Client: The target is a putative secreted protein from Longispora fulva: MAVSPEQTVEVVLPERGGTGYRWELEPLPAGVKLVSDRVEPGALPGAPGHRVFTLCASLTADSHVRARLRRSWEPVELTADRFSIRLVR

The starting nanobody, numbered sequentially along its chain, is: EVQLQASGGGLVQAGGSLRLSCAASGRSSGYSNTAWFRQAPGKEREFVTAINWSGRITSYTDSVKGRFTISRDNAKNTVYLEMNSLKPEDTAVYYCATHLGGPSRLAFPSGFFDYWGQGTQVTVSS

Co-folded model of the target and the binder:
């Protein structure tokens, strides 16, 4: 099975600072690597910011990248939100 | 400059299906990532689903995953949203929007989208 060309993708998710909630990636599928993980502030004071995951993918099969919004000190069952991206070879 | 026409809304019973279309016209010099947003009365506009210019990357908000399918036909310059197993909670005005931003940056906040279609009403009765 052919491998797709290497691709870079940025995933942009809303994230309000000061609440303790952070987007975190679930384990990445084969062929997908996290290049960077950064927070960008909102345009105005008090406006929600967003988290940007930069991924690099070279796929042999269709894959899913999953993220969840939680506080790191709380059980995963208290995940407030989830998000996923389907990547097609 | 891109002009977007959303269509296909209507009234359906819970459990029913609809197919929305977002046809783009006008000239564009960049890649277009297309998303559907929806806005119910008294609520803020929320992200539903997105597809990148090539159709190889898609995303869905959790509440529609498994029920909604986004696709595109680039020969027709049209993005489709197939909505199955509809629930009263899906009742909203649905908007399509495009982001012309070069590489595969999948921006999900509505402020990252440059062009917006007129909405199409979807009403799901119980």
């Amino acid at each position: 099975m052919a491998v797709s060309p290497e691709q870079t993708v940025e995933v942009v998710l809303p994230e309000r600072g000061g609440t303790g909630y952070r987007w975190e990636l679930e384990p990445l599928p084969a062929g997908v690597k996290l290049v960077s993980d950064r927070v960008e502030p909102g345009a105005l004071p008090g406006a929600p910011g967003h988290r940007v995951f930069t991924l690099c993918a070279s796929l042999t099969a269709d894959s899913h990248v999953r993220a969840r919004l939680r506080r790191s000190w709380e059980p995963v069952e208290l995940t407030a939100d989830r998000f996923s991206i389907r990547l097609v070879r | 400059e891109v002009q977007l026409q959303a269509s296909g809304g209507g009234l359906v019973q819970a459990g029913g299906s609809l197919r929305l279309s977002c046809a783009a016209s006008g000239r564009s010099s960049g890649y277009s990532n297309t998303a559907w947003f929806r806005q119910a009365p008294g609520k803020e506009r929320e992200f539903v689903t997105a597809i990148n210019w090539s159709g190889r990357i898609t995303s869905y908000t959790d509440s529609v995953k498994g029920r909604f399918t986004i696709s595109r036909d680039n020969a027709k310059n049209t993005v489709y949203l197939e909505m199955n197993s509809l629930k009263p909670e899906d009742t909203a005005v649905y908007y399509c929007a495009t982001h012309l931003g070069g590489p595969s940056r999948l921006a999900f906040p509505s402020g990252f989208f440059d062009y917006w279609g007129q909405g199409t009403q979807v009403t799901v009765s119980s």

Consultant: All structures and binding effects discussed here are computer predictions, not measurements.

Client: What does the first round, R105->F in the binder, do?

Consultant: Predicted binding is weaker. In CDR3, R105 lies against target E10 and V12 and forms a salt bridge with E10, though it also sits near the like-charged target R38. The mutant cannot be placed reliably, but losing the bridge probably costs more than removing that repulsion saves.

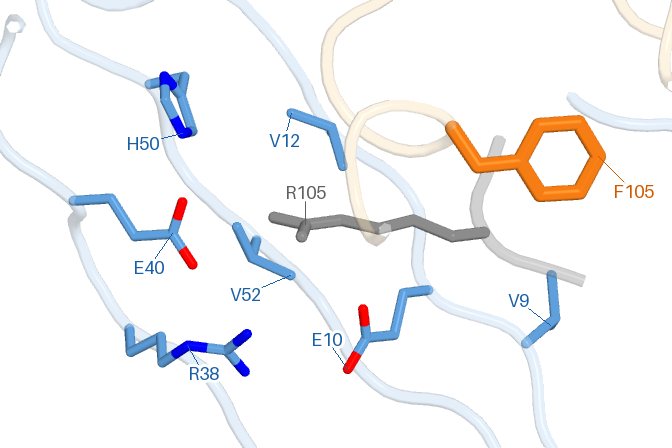
R105->F is overlaid on the parent's pose near target E10, V12 and R38, with the old side chain gray, the new one orange and target residues blue. The close-ups each come from a single predicted structure, whose polar contacts are dashed; some don't hold up in repeat predictions, and the text doesn't count them.

Client: What about R56->V?

Consultant: That is a predicted loss. R56, in CDR2, rests on target V88 and hydrogen-bonds to its backbone. Valine could keep a main-chain bond but lacks arginine's reach and polar tip. That may be the cause, although the mutant's binding mode is uncertain.

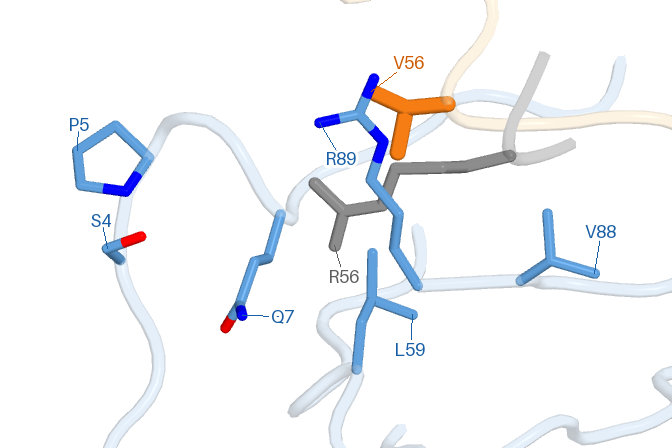
R56->V is shown with target Q7, V88 and R89.

Client: How does L106->R fare?

Consultant: It is a far poorer predicted binder. L106, in CDR3, contacts target V9 and I85 while its backbone pairs with target E10 and V12. No dependable arrangement emerges with arginine, whose charge is probably ill suited to those nonpolar neighbours.

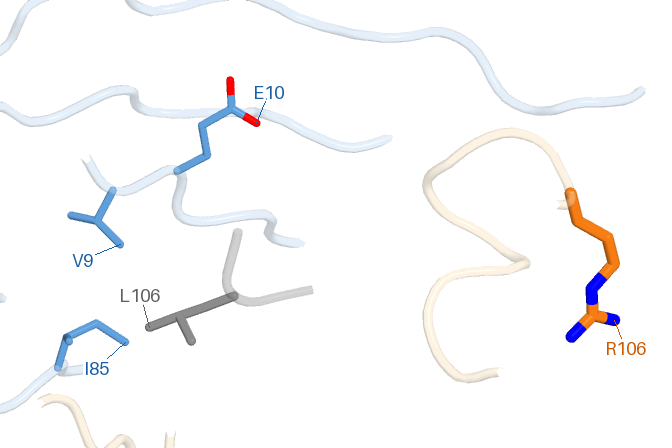
L106->R is overlaid on the parent's pose beside target V9, E10 and I85.

Client: And R105->H?

Consultant: The predicted loss is large, and the complex is poorly defined. Histidine is shorter than arginine and mostly neutral, so it is unlikely to preserve the salt bridge to target E10. Both replacements suggest a need for a long, positive side chain, though the contacts don't explain why histidine fares worse than phenylalanine.

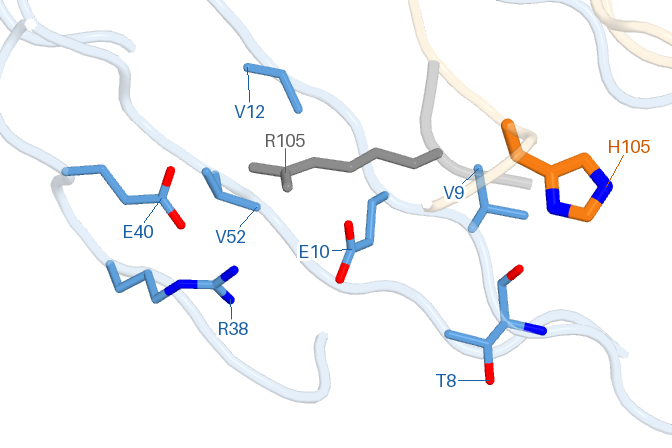
R105->H is shown with target E10, V12, R38 and E40.

Client: What happens with F112->Y?

Consultant: Predicted binding weakens, so the starting design remains the parent sequence. F112, in CDR3, sits against target V12 and H50. An added hydroxyl may be awkward to accommodate there, but the tyrosine's position is too uncertain to tell.

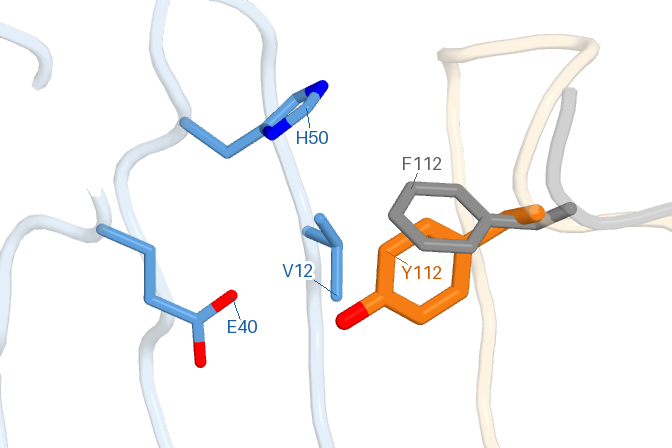
F112->Y is shown with target V12, E40 and H50.

Client: What does S104->L do?

Consultant: It brings a predicted gain and joins the parent sequence. This CDR3 residue keeps its backbone hydrogen bond to target E10 but stops touching target V9, and the binder shifts. Binder N52 now hydrogen-bonds to the backbone of target E6, and binder S54 and R56 settle against E6 too. In exchange, binder R56 and T58 lose their respective backbone pairings with target V88 and R86, and binder I57 leaves target L87. Leucine adds no packing of its own, so the benefit seems to come from the repositioning.

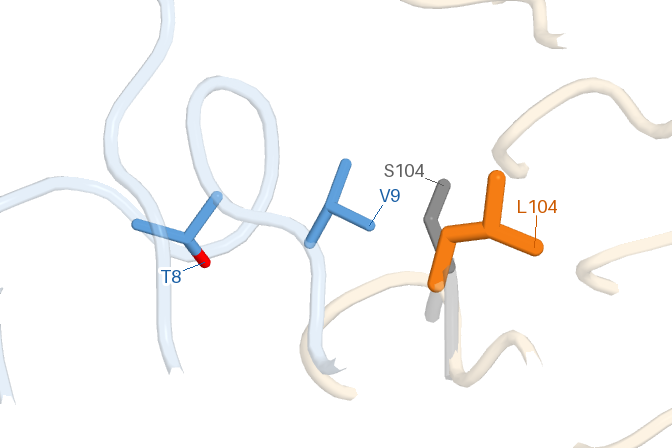
S104->L is shown with target T8 and V9.

Client: On that parent, how does N33->F do?

Consultant: Predicted binding is much weaker. Neither residue at this CDR1 position makes a lasting contact with the target, although binder S54 loses its contact with target E6. That hardly explains so large an effect; the bulky ring may disturb the binder's own loops.

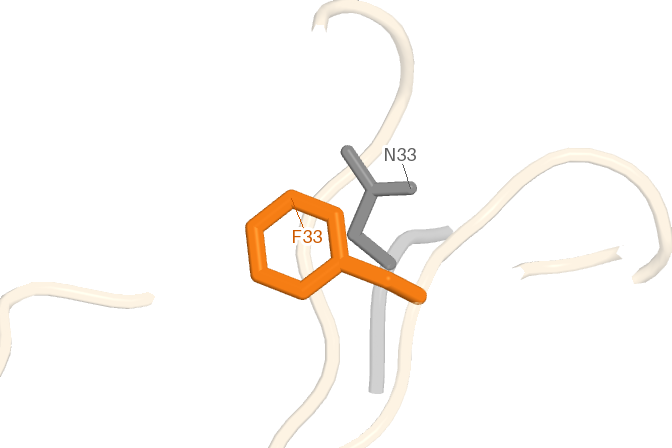
N33->F is shown with no target residue close enough to draw.

Client: What about I57->Y?

Consultant: It gives a large predicted loss. In the parent, I57 of CDR2 nestles against target Q7 and V9. The mutant has no trustworthy docking position, so I can only infer that a long aromatic side chain fits this spot less well than a compact aliphatic one.

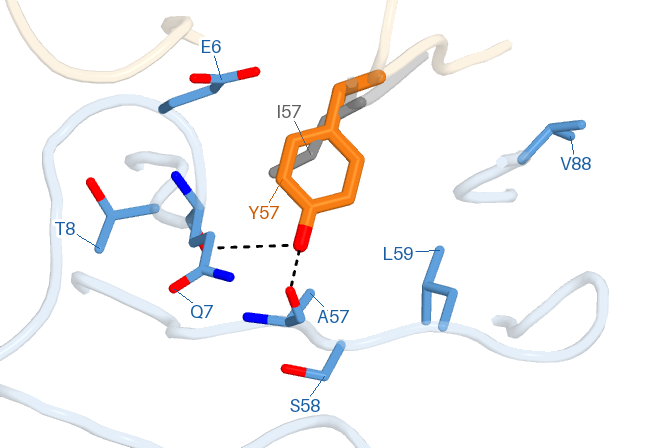
I57->Y is shown with target E6, Q7, T8 and V88.

Client: And S59->F?

Consultant: This is a much poorer predicted binder. S59, in CDR2, hydrogen-bonds to the backbone of target R86. Phenylalanine trades that bond for packing against target V9, I85 and L87. Meanwhile, binder I57 loses target V9, and binder K65 approaches the like-charged target R86. The new hydrophobic contact apparently cannot repay the lost bond and the disturbance around it.

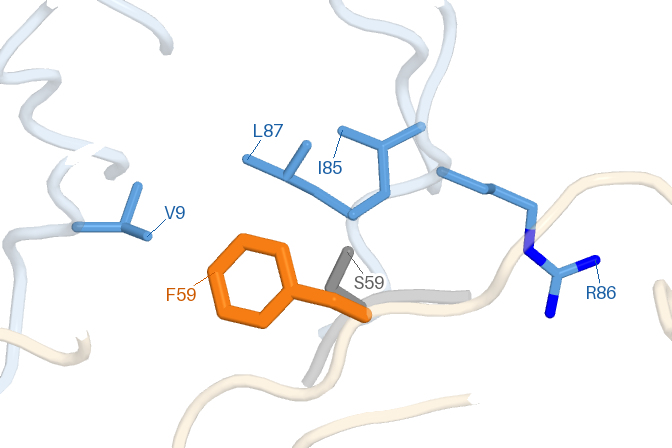
S59->F is shown with target V9, I85, R86 and L87.

Client: What comes of L106->G?

Consultant: Predicted binding falls sharply, with no well-defined complex. In the parent, L106 touches target V9 and makes main-chain hydrogen bonds with target E10 and V12. Glycine could form those bonds in principle, but it removes the side chain and probably loosens the segment that presents them.

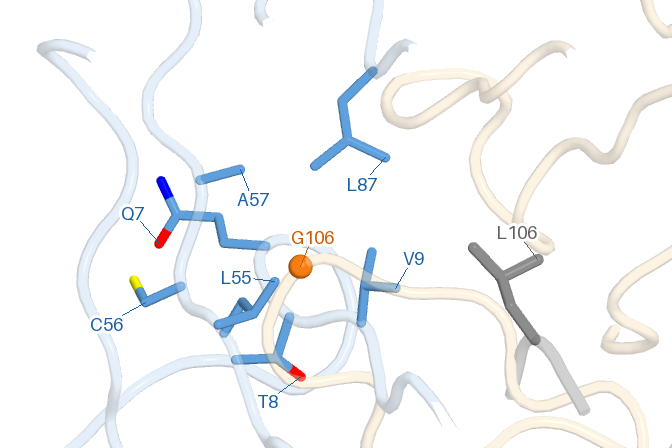
L106->G is overlaid on the parent's pose near target T8, V9 and L87.

Client: How does the round with P103->D go?

Consultant: It ends in a large predicted loss. P103, in CDR3, lies against target T8 and V9, and its ring restricts the loop. Aspartate's contacts can't be assigned reliably, but it plausibly sacrifices both packing and rigidity while bringing a negative charge near target E10.

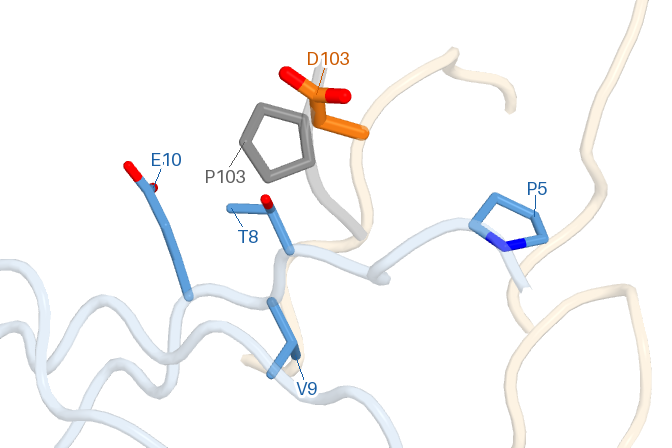
P103->D is shown with target P5, T8, V9 and E10.

Client: What about N52->K?

Consultant: Predicted binding is far weaker. N52, in CDR2, hydrogen-bonds to the backbone of target E6, whereas lysine merely rests against E6 without a salt bridge. Binder L106 and P109 gain some packing, but binder S54 loses target E6, and binder S59 and K65 lose their contacts with target R86. The short amide's bond may help hold CDR2 in place.

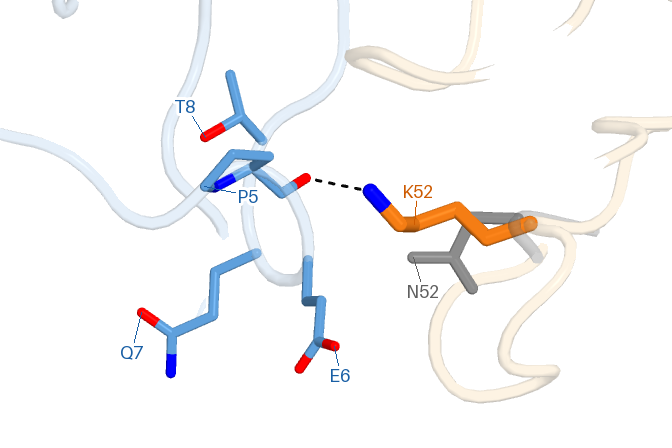
N52->K is shown with target P5, E6, Q7 and T8.

Client: And S59->Q?

Consultant: That is a large predicted loss, and the binder's placement becomes unclear. Glutamine can form hydrogen bonds, but it is probably too long to reproduce serine's bond to the backbone of target R86. Together with phenylalanine, it suggests that small size matters here.

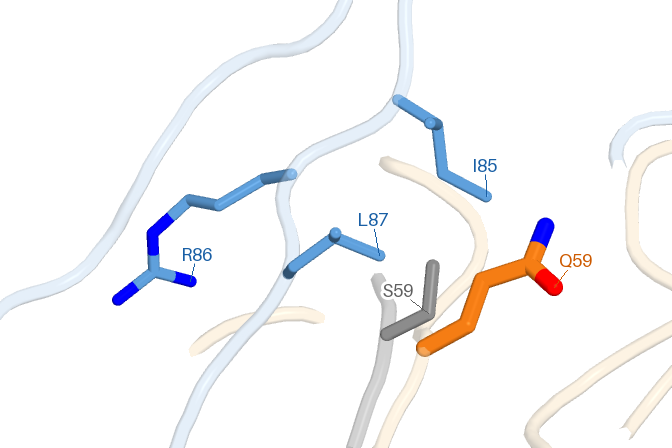
S59->Q is shown with target I85, R86 and L87.

Client: What does T58->A do?

Consultant: Predicted binding is essentially unchanged, and the parent keeps threonine. This CDR2 residue bonds to the backbone of target V88 through both its main chain and its hydroxyl, and alanine retains the main-chain bond. Binder Y60 also replaces binder K65 against target R86. The hydroxyl therefore looks dispensable.

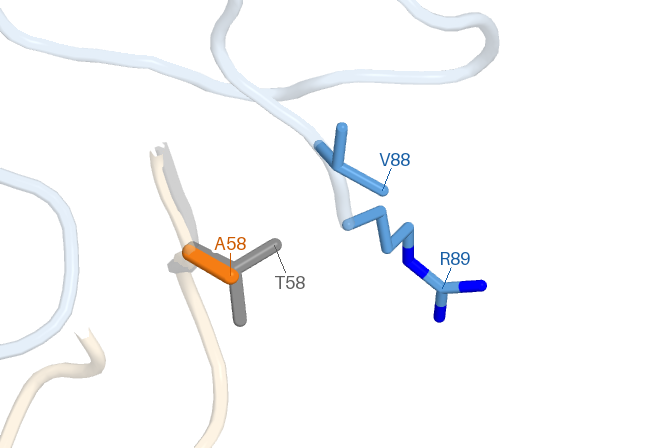
T58->A is shown with target V88 and R89.

Client: How about G102->K?

Consultant: The mutant is a far poorer predicted binder. G102, in CDR3, has no persistent target contact, and lysine only grazes target T8. The binder shifts, however: its R56, I57 and T58 recover contacts seen in the starting design, while its N52, S54 and R56 lose target E6. This seems to undo the repositioning that came with S104->L, perhaps because that arrangement needs glycine's backbone freedom.

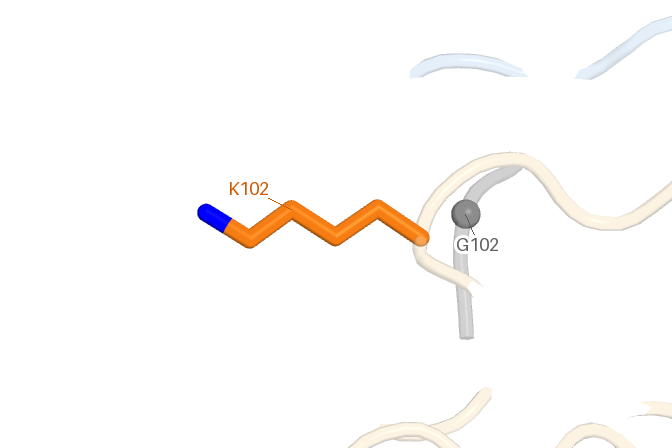
G102->K is shown with the old binder overlaid on the new pose and no target residue close enough to draw.

Client: What happens with A107->H?

Consultant: Predicted binding is stronger, and the mutation is carried into the parent sequence. A107, in CDR3, touches target V12; histidine keeps that contact and also reaches target H50. Binder F112 gives up both of those residues, so the larger ring appears to take over its role. Elsewhere, binder D62 gains a hydrogen bond to target H64, binder K65 meets target D62, and binder F108 meets target V11, while binder R56 leaves target E6. These wider adjustments may contribute too.

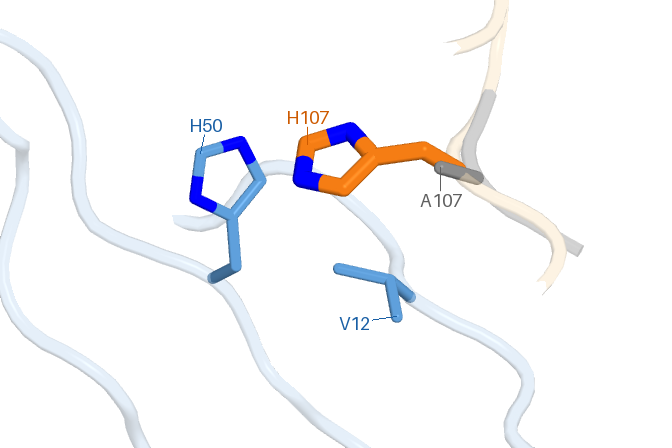
A107->H is shown with target V12 and H50.

Client: What does S59->Q do on this parent?

Consultant: Again there is a large predicted loss, with no reliable binding mode. S59 still bonds to the backbone of target R86 in this parent, and the change in CDR3 apparently does nothing to accommodate a longer side chain there.

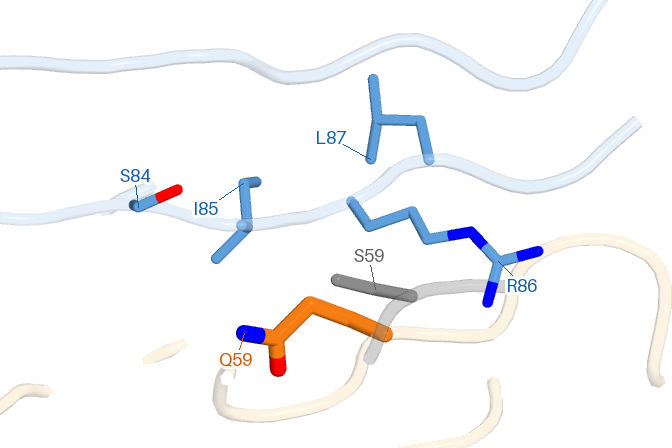
S59->Q is shown with target S84, I85, R86 and L87.

Client: And F108->Y?

Consultant: It is a poorer predicted binder. F108, in CDR3, sits among target V11, L13, F83 and I85, and its backbone pairs with target V12. Tyrosine keeps that pairing, contacts target L13, W23 and F83, and hydrogen-bonds to target D81 and the backbone of target R82. However, it loses V11 and I85, and binder K65 no longer packs against target D62. The new bonds may not offset the lost packing and the cost of taking a hydroxyl out of water.

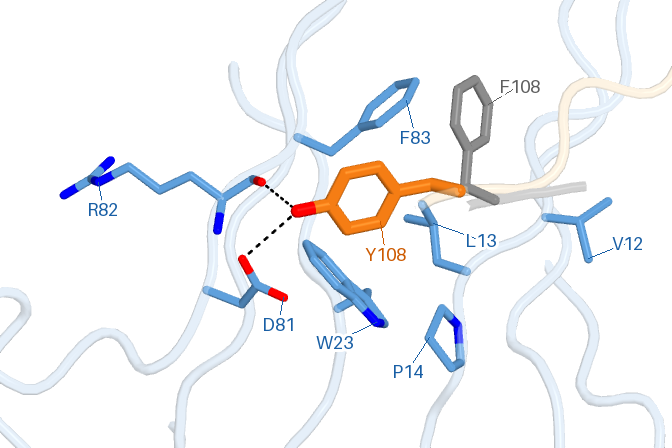
F108->Y is shown with target L13, W23, D81, R82 and F83.

Client: What about G111->D?

Consultant: Predicted binding is much weaker. Neither residue at this CDR3 position holds a steady contact with the target. Binder R56 regains target E6, but binder D62 loses its bond to target H64, and binder K65 loses its packing and salt bridge with target D62. The effect looks indirect, possibly through a change in loop shape.

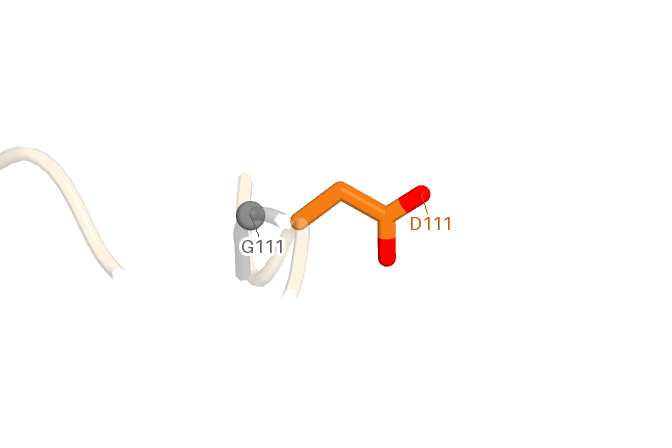
G111->D is shown with no target residue close enough to draw.

Client: Which design is best overall?

Consultant: It is S104L/A107H in shorthand, or S104->L/A107->H, a far better predicted binder than the start, with a confidently modelled interface. Its sequence is: EVQLQASGGGLVQAGGSLRLSCAASGRSSGYSNTAWFRQAPGKEREFVTAINWSGRITSYTDSVKGRFTISRDNAKNTVYLEMNSLKPEDTAVYYCATHLGGPLRLHFPSGFFDYWGQGTQVTVSS

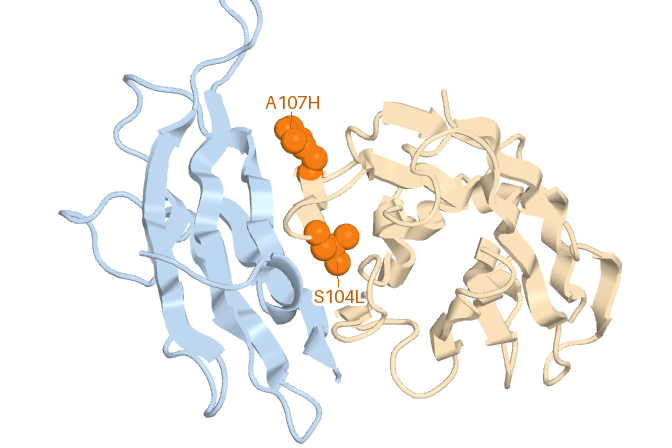
The whole final complex is shown with the target pale blue, the binder pale orange and the side chains from S104->L/A107->H as orange spheres.

Client: What does this target want from a binder?

Consultant: The predictions favor backbone pairing along two target strands. Binder residues 104, 106 and 108 bond to target E10 and V12, while binder residues 58 and 60 bond to target V88 and R86. The framework adds salt bridges, from binder D62 to target R86 and from binder K65 to target D62.

In CDR3, they favor proline at 103, leucine at 104 and 106, and arginine at 105 to reach target E10 and E40. Histidine at 107 suits target V12 and H50, and phenylalanine at 108 suits the hydrophobic patch around target L13 and F83. In CDR2, they favor the short hydrogen-bonding side chains of N52 and S59 and the aliphatic I57, while position 58 tolerates alanine.

They argue against enlarging binder residues 57 or 59, removing the charge at 105, or adding a hydroxyl at 108. The charges tried at 52, 103 and 106 are all disfavored, and binder N33, G102 and G111 are best kept despite having no steady target contact. Extra contacts alone do not ensure a predicted gain, especially when they displace existing ones.